# Shaping a nanobody against a thioredoxin family protein

Our target was a bacterial protein of the thioredoxin family. Its site combined a strand edge, a neighbouring helix and the end of the chain.

The target sequence: MDNKLKISTLEELEIILSSQKAVLLYFSTTSCNVGEALEPKIIALINSSFPKISFYSIDINFSPDIAAKFSAFVEPTILVFFEGKETIRKSRNISVFELQETIQRLYNLIFE

The starting nanobody: QVQLVESGGGLAKPGGSLRLSCVATGTLSRIVSMGWYRQAPGKDRELVAEIYSNGGARYADSVKGRFTISRDDAKNAVYLQMSDLKSEDTAVYYCNIFQLRDGGPVYRPIDYWGQGTRVTVSS

In silico complex, binder last:
Amino acid sequence: MDNKLKISTLEELEIILSSQKAVLLYFSTTSCNVGEALEPKIIALINSSFPKISFYSIDINFSPDIAAKFSAFVEPTILVFFEGKETIRKSRNISVFELQETIQRLYNLIFE
Amino acid sequence: QVQLVESGGGLAKPGGSLRLSCVATGTLSRIVSMGWYRQAPGKDRELVAEIYSNGGARYADSVKGRFTISRDDAKNAVYLQMSDLKSEDTAVYYCNIFQLRDGGPVYRPIDYWGQGTRVTVSS
């Protein structure tokens, strides 16, 4: 498994959010079957439709301080940041189609 | 708080034209897009046309080539020019403004909706 997409510390995350215009954070654990099934679909969505969004995953058990900072303990939770600001929040039963539609309208604004 | 006032609906014959207008008043944040949706009886609300802040527009397939969306930023207005009207265009048309409010540590994406204006296309 390529670990380049994982974030484990708040310091690392703050650098990413301050330096990258669009970031998607995927909060889950390896014990969450819904999170394991959904994550590849989200990566595929980003790669195919939103290549300017950077994807990162966060394991809630390994990084509870990150989860606490964003109140992201519900599995799975997706946060999308634009211009360093939390803009989209989806949890639990996440529709890939609804997420794609919400991201698309904001992506068009940010990246014109 | 934002209020949307629609006008221009009414009765048209097949092949006819109508122009819908929508003016936003109140405190506006960064506008992402302005648009028109419609809802026919017994159907879900559907996108008709949407225009983004950069001027790019998208249309439902059923209206491409017949409807044109435009905006007037000085008036905070969005327009839908409807031409070659068909009976299947009969619906209540809703104005939408999608804006991005800067809430400090967060952005809040917010949709505002008008009350709707009825368009009826019949012989």

Residues were numbered sequentially along each chain, without an antibody scheme. At the outset, the binder's CDR3 lay along target E83 to T87, and all three CDRs met the helix around target R105 to L109.

Every structure came from a model, and every effect on binding was predicted from those structures, never measured. Each step mutated the best design so far, the incumbent.

## 1. N54Y+F98M

With N54Y+F98M, computed binding went down. In CDR2, Y54 kept target E112 and added target L109. In CDR3, M98 still lay against target R105 but lost L106, suggesting that flexible methionine covered the helix less well than a flat ring.

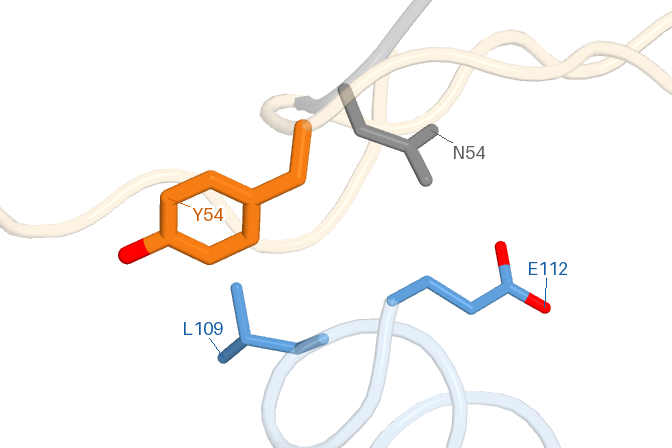
N54Y near target L109 and E112, with the old side chain gray, the new one orange and target residues blue. Only one of the repeated predictions is pictured each time, with dashes for its possible hydrogen bonds; the text goes by what most predictions agree on, which may be fewer bonds.

## 2. S53T+Y107R

S53T+Y107R was predicted to diminish binding. Binder position 53 only grazed target L109 either way. In CDR3, R107 replaced tyrosine's hydrogen bond and packing at target E83 with a salt bridge, but brought positive charge beside target K85, which lost its bridge to binder D102. Those costs may have outweighed the new attraction.

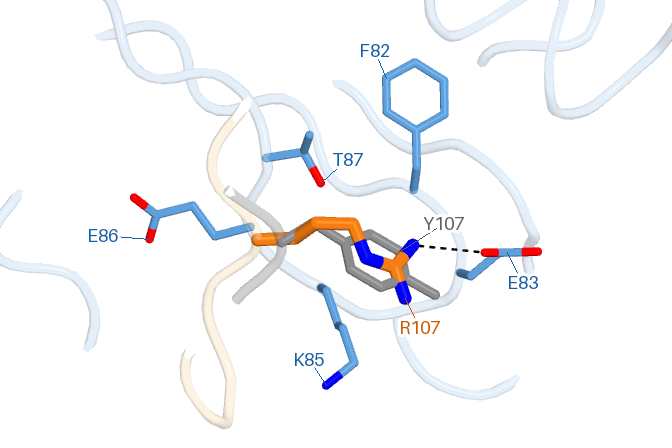
Y107R among target E83, K85, E86 and T87.

## 3. E50Q+F98A

The modelled interface deteriorated sharply with E50Q+F98A. Binder E50 had paired with target R105, while F98 had covered target R105 and L106. The variant could not be placed reliably, perhaps because charge and nonpolar surface were removed together.

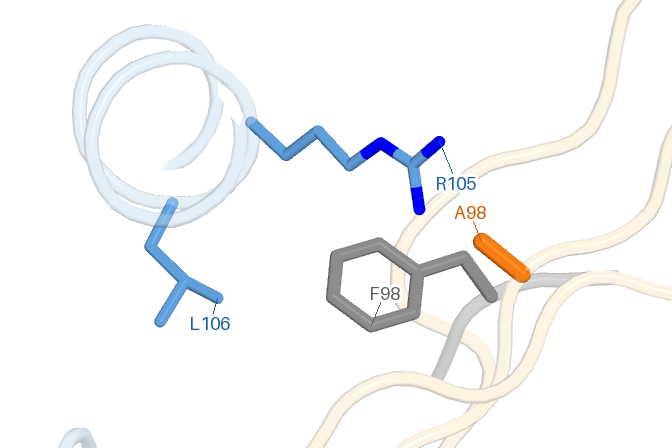
F98A beside target R105 and L106.

## 4. S33N+G56S

S33N+G56S was predicted to boost binding and became the incumbent. Position 33 in CDR1 still only brushed target R105, and position 56 in CDR2 had no lasting partner. Salt bridges from binder E50 and R58 to target R105 and E101 even disappeared, so the contacts left the gain unexplained.

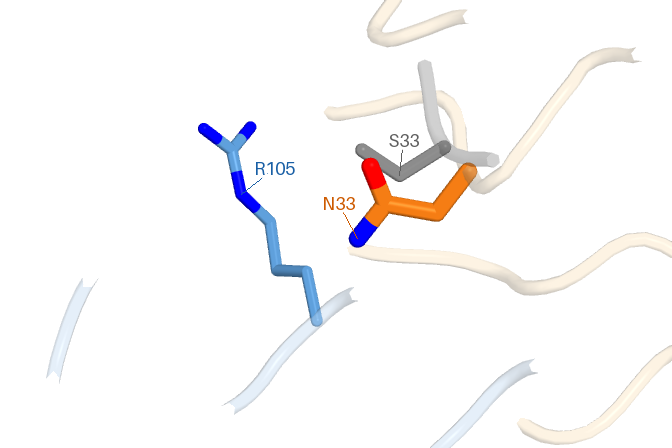
S33N near target R105.

## 5. R30S+I31Y

Computed binding fell steeply with R30S+I31Y. In CDR1, R30 had formed a salt bridge with target E83, and I31 had skimmed target L109. No dependable arrangement emerged, leaving both the missing charge and the added bulk as suspects.

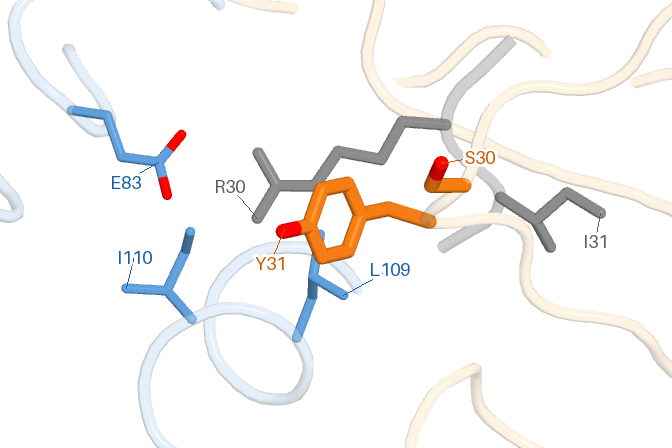
R30S+I31Y laid onto the earlier design's pose, near target E83, L109 and I110.

## 6. D102Y+G104W

D102Y+G104W was expected to be a much weaker binder. These CDR3 positions had held target K85 through a salt bridge and a backbone hydrogen bond, and neither aromatic replacement found a steady partner. The lysine seemed better served by an acid and a compact turn.

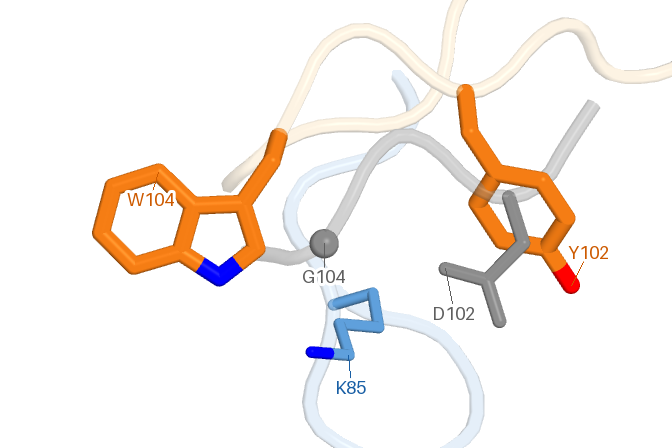
D102Y+G104W around target K85.

## 7. F98Y+P109F

With F98Y+P109F, the modelled interface deteriorated badly. Binder F98 had rested on the target helix and P109 on target T87. Enlarging both may have crowded CDR3, though the variant's placement was too uncertain to tell.

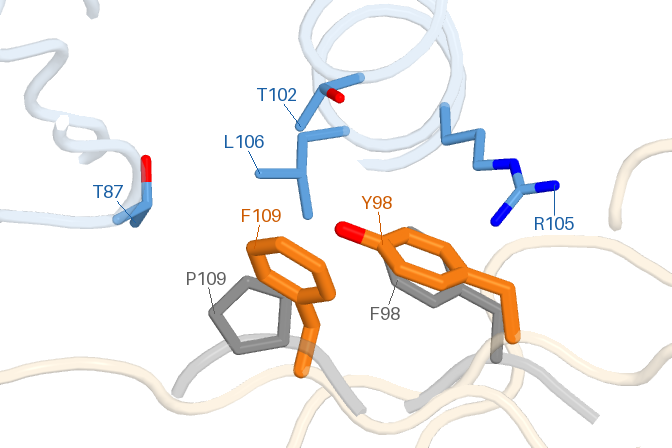
F98Y+P109F with target T87, T102, R105 and L106.

## 8. G103L+V106T

Computed binding went up with G103L+V106T, and both mutations were kept. Binder L103, like the glycine, made no persistent contact, while T106 lay against target E86 as valine had. A polar threonine might suit that acidic neighbour, but the contacts offered no clear explanation.

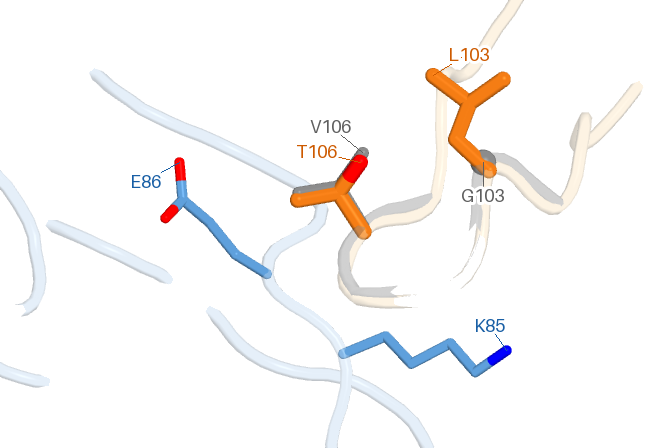
G103L+V106T near target K85 and E86.

## 9. R58Q+P105Y

R58Q+P105Y left computed binding about level, so the incumbent stayed. Binder R58, by then paired with target E112, gave way to a glutamine that merely brushed target N108. Binder position 105 remained at the fringe of target K85 and E86. The salt bridge looked dispensable, unless the two mutations offset each other.

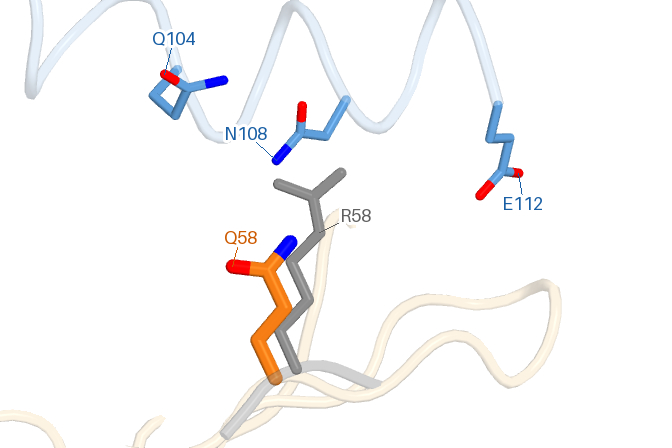
R58Q near target Q104, N108 and E112.

## 10. F98Y+Y107L

The expected result of F98Y+Y107L was a weaker binder. Binder Y98 traded target L106 for L109. Binder L107 preserved the backbone hydrogen bond to target E86 and reached F82, but let go of E83. Leucine had no hydroxyl to offer that acid, which may have contributed.

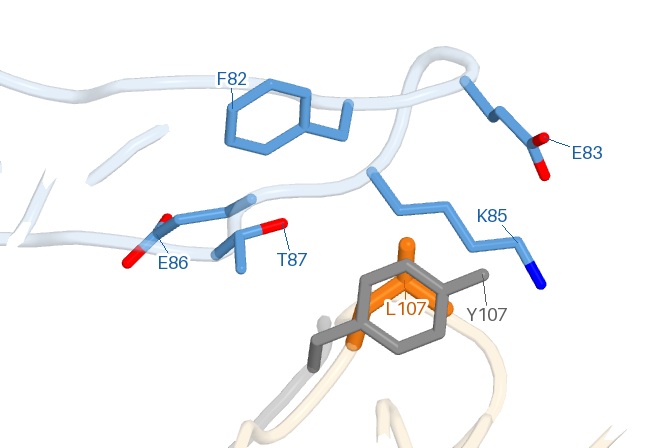
Y107L among target F82, E83, K85, E86 and T87.

## 11. S53H+F98T

S53H+F98T was predicted to diminish binding greatly. Binder H53 settled against target L109, but T98 lost hold of the helix, and binder Y52 parted from target N108. Threonine was probably too small to stand in for the ring.

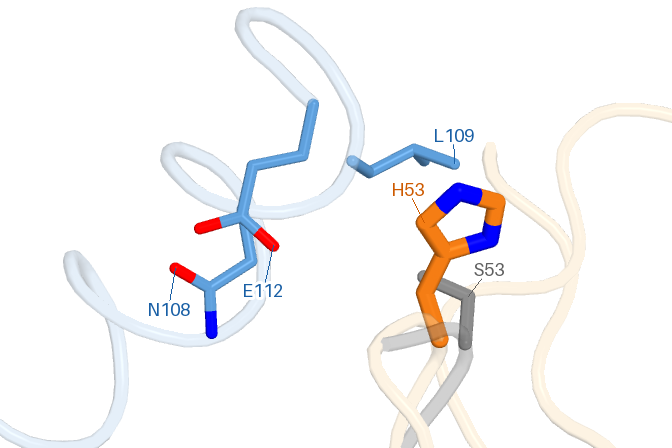
S53H near target N108, L109 and E112, with the old binder laid onto the new pose.

## 12. S56G+F98E

Computed binding dropped a long way with S56G+F98E. Restoring glycine removed a faint contact with target E112. Binder E98 gained a salt bridge to target R105 but gave up the ring's packing there and on target L106. Charge pairing appeared a poor substitute for covering this nonpolar patch.

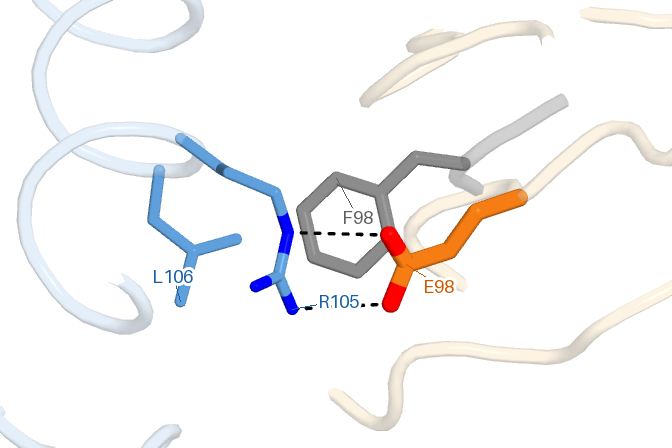
F98E beside target R105 and L106.

## 13. I31T+Q99T

The modelled interface improved with I31T+Q99T, giving a new incumbent. Both threonines only grazed target L109, so the benefit was probably indirect. Binder V32 left the helix and N33 settled on target L109. Binder Y52 shifted from target R105 to E112, which also gained a backbone hydrogen bond with binder N54.

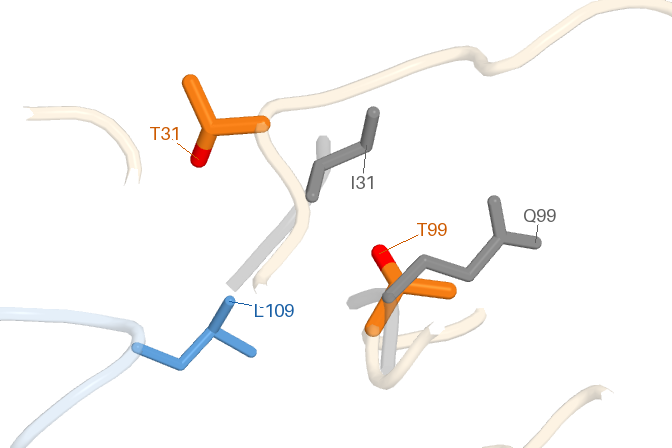
I31T+Q99T near target L109, with the old binder laid onto the new pose.

## 14. N33D+D111R

N33D+D111R was expected to be a far weaker binder. Binder D33 and E50 both gained salt bridges to target R105, yet the bridge from binder position 111 became a meeting of positive charges. That repulsion, along with lost CDR2 contacts to target E112, plausibly overwhelmed the gains.

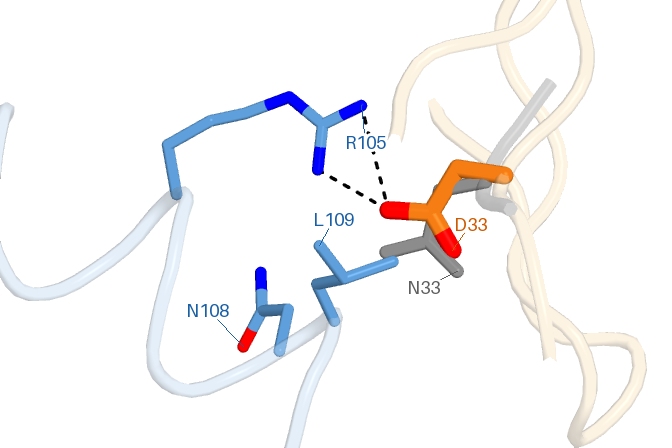
N33D with target R105, N108 and L109.

## 15. N54R+P109I

N54R+P109I sent computed binding sharply down. Binder N54 had made several hydrogen bonds with target E112; arginine kept only part of that network, and binder S56 lost its bond too. Binder I109 retained target T87 but lost proline's contact with L106. Either loss of fit could have mattered.

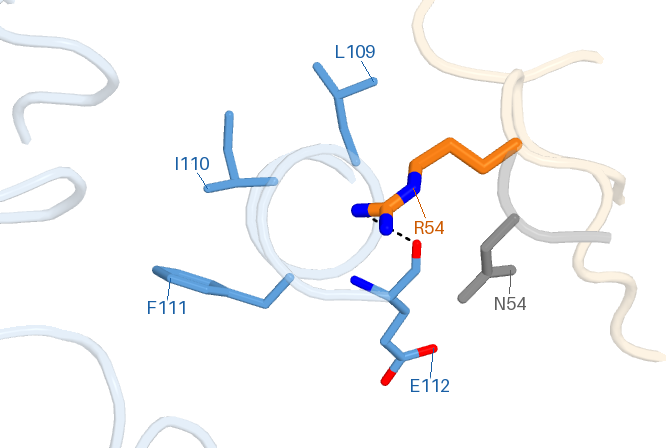
N54R near target L109, I110, F111 and E112.

## 16. T31V+S56H

The modelled interface deteriorated with T31V+S56H. Binder V31 had no stable contact. Binder H56 leaned on target E112 without serine's hydrogen bond, and that residue's backbone pairing with binder N54 vanished. A small hydroxyl may have suited the chain end better than a ring.

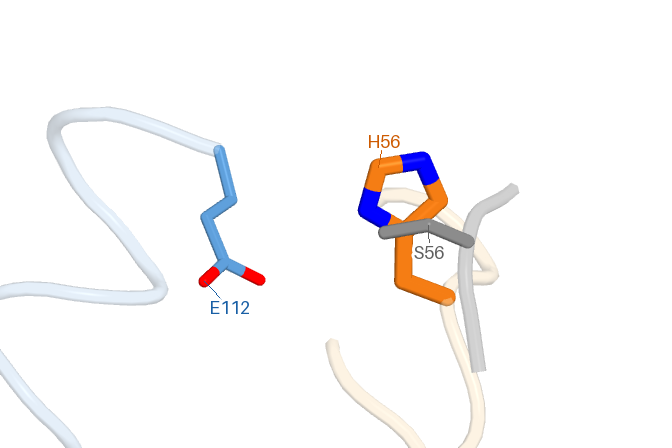
S56H beside target E112.

## 17. F98Q+L100F

F98Q+L100F was predicted to diminish binding severely. Binder F100 added target I110 to leucine's contacts, but Q98 lost target L106 and L109, keeping only R105. A larger neighbour apparently could not make up for a polar residue facing those leucines.

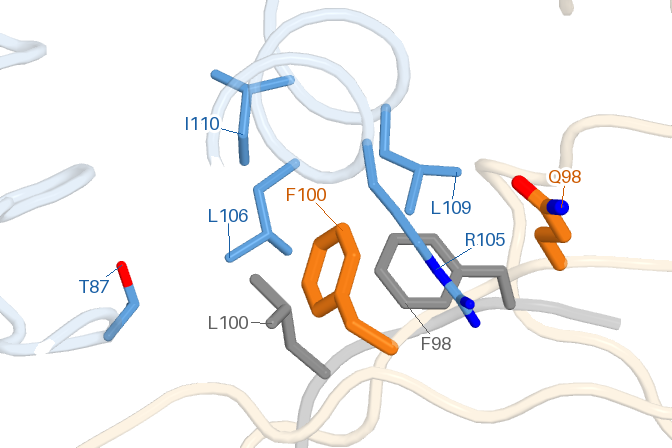
F98Q+L100F with target R105, L106, L109 and I110.

## The best design

The overall best came from step 13 and carried I31T+S33N+G56S+Q99T+G103L+V106T. It was expected to be a far stronger binder than the start, and its interface was modelled with confidence.

Its sequence: QVQLVESGGGLAKPGGSLRLSCVATGTLSRTVNMGWYRQAPGKDRELVAEIYSNGSARYADSVKGRFTISRDDAKNAVYLQMSDLKSEDTAVYYCNIFTLRDLGPTYRPIDYWGQGTRVTVSS

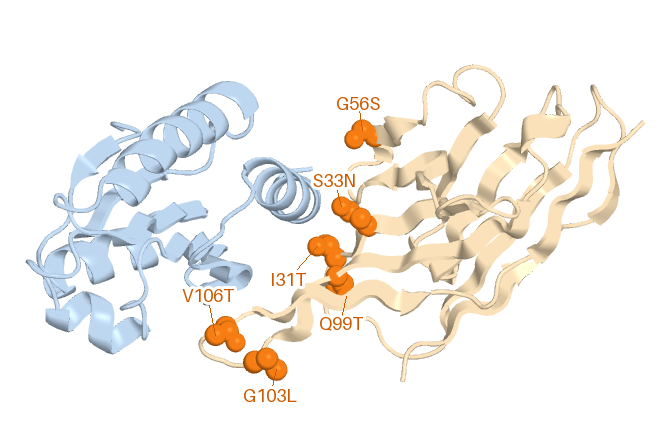
The final complex, target pale blue and binder pale orange, with side chains that differ from the start as orange spheres.

## What this target wanted

So what should we take away? Mutations always came in pairs, so each position's preference remained an inference.

On the helix, the predictions favored nonpolar cover: binder F98 and L100 over target L106 and L109, with binder P109 spanning target T87 and L106. Every variant that replaced F98 fared worse, even with tyrosine.

Around that core, they favored complementary charges: binder R30 for target E83, binder D102 for target K85, and binder D111 for target R105. Along the strand, they preferred the binder's compact G104 and its Y107, which combined packing with hydrogen bonds. Near the chain end, binder Y52 held target N108, while the small, polar binder residues N54 and S56 bonded to target E112.

Predicted gains came from mutations at the margins that left the core residues in place. The things to avoid were replacing the ring at binder position 98, putting positive charge beside target K85 or R105, and adding bulk at binder positions 54, 56, 102, 104 or 109.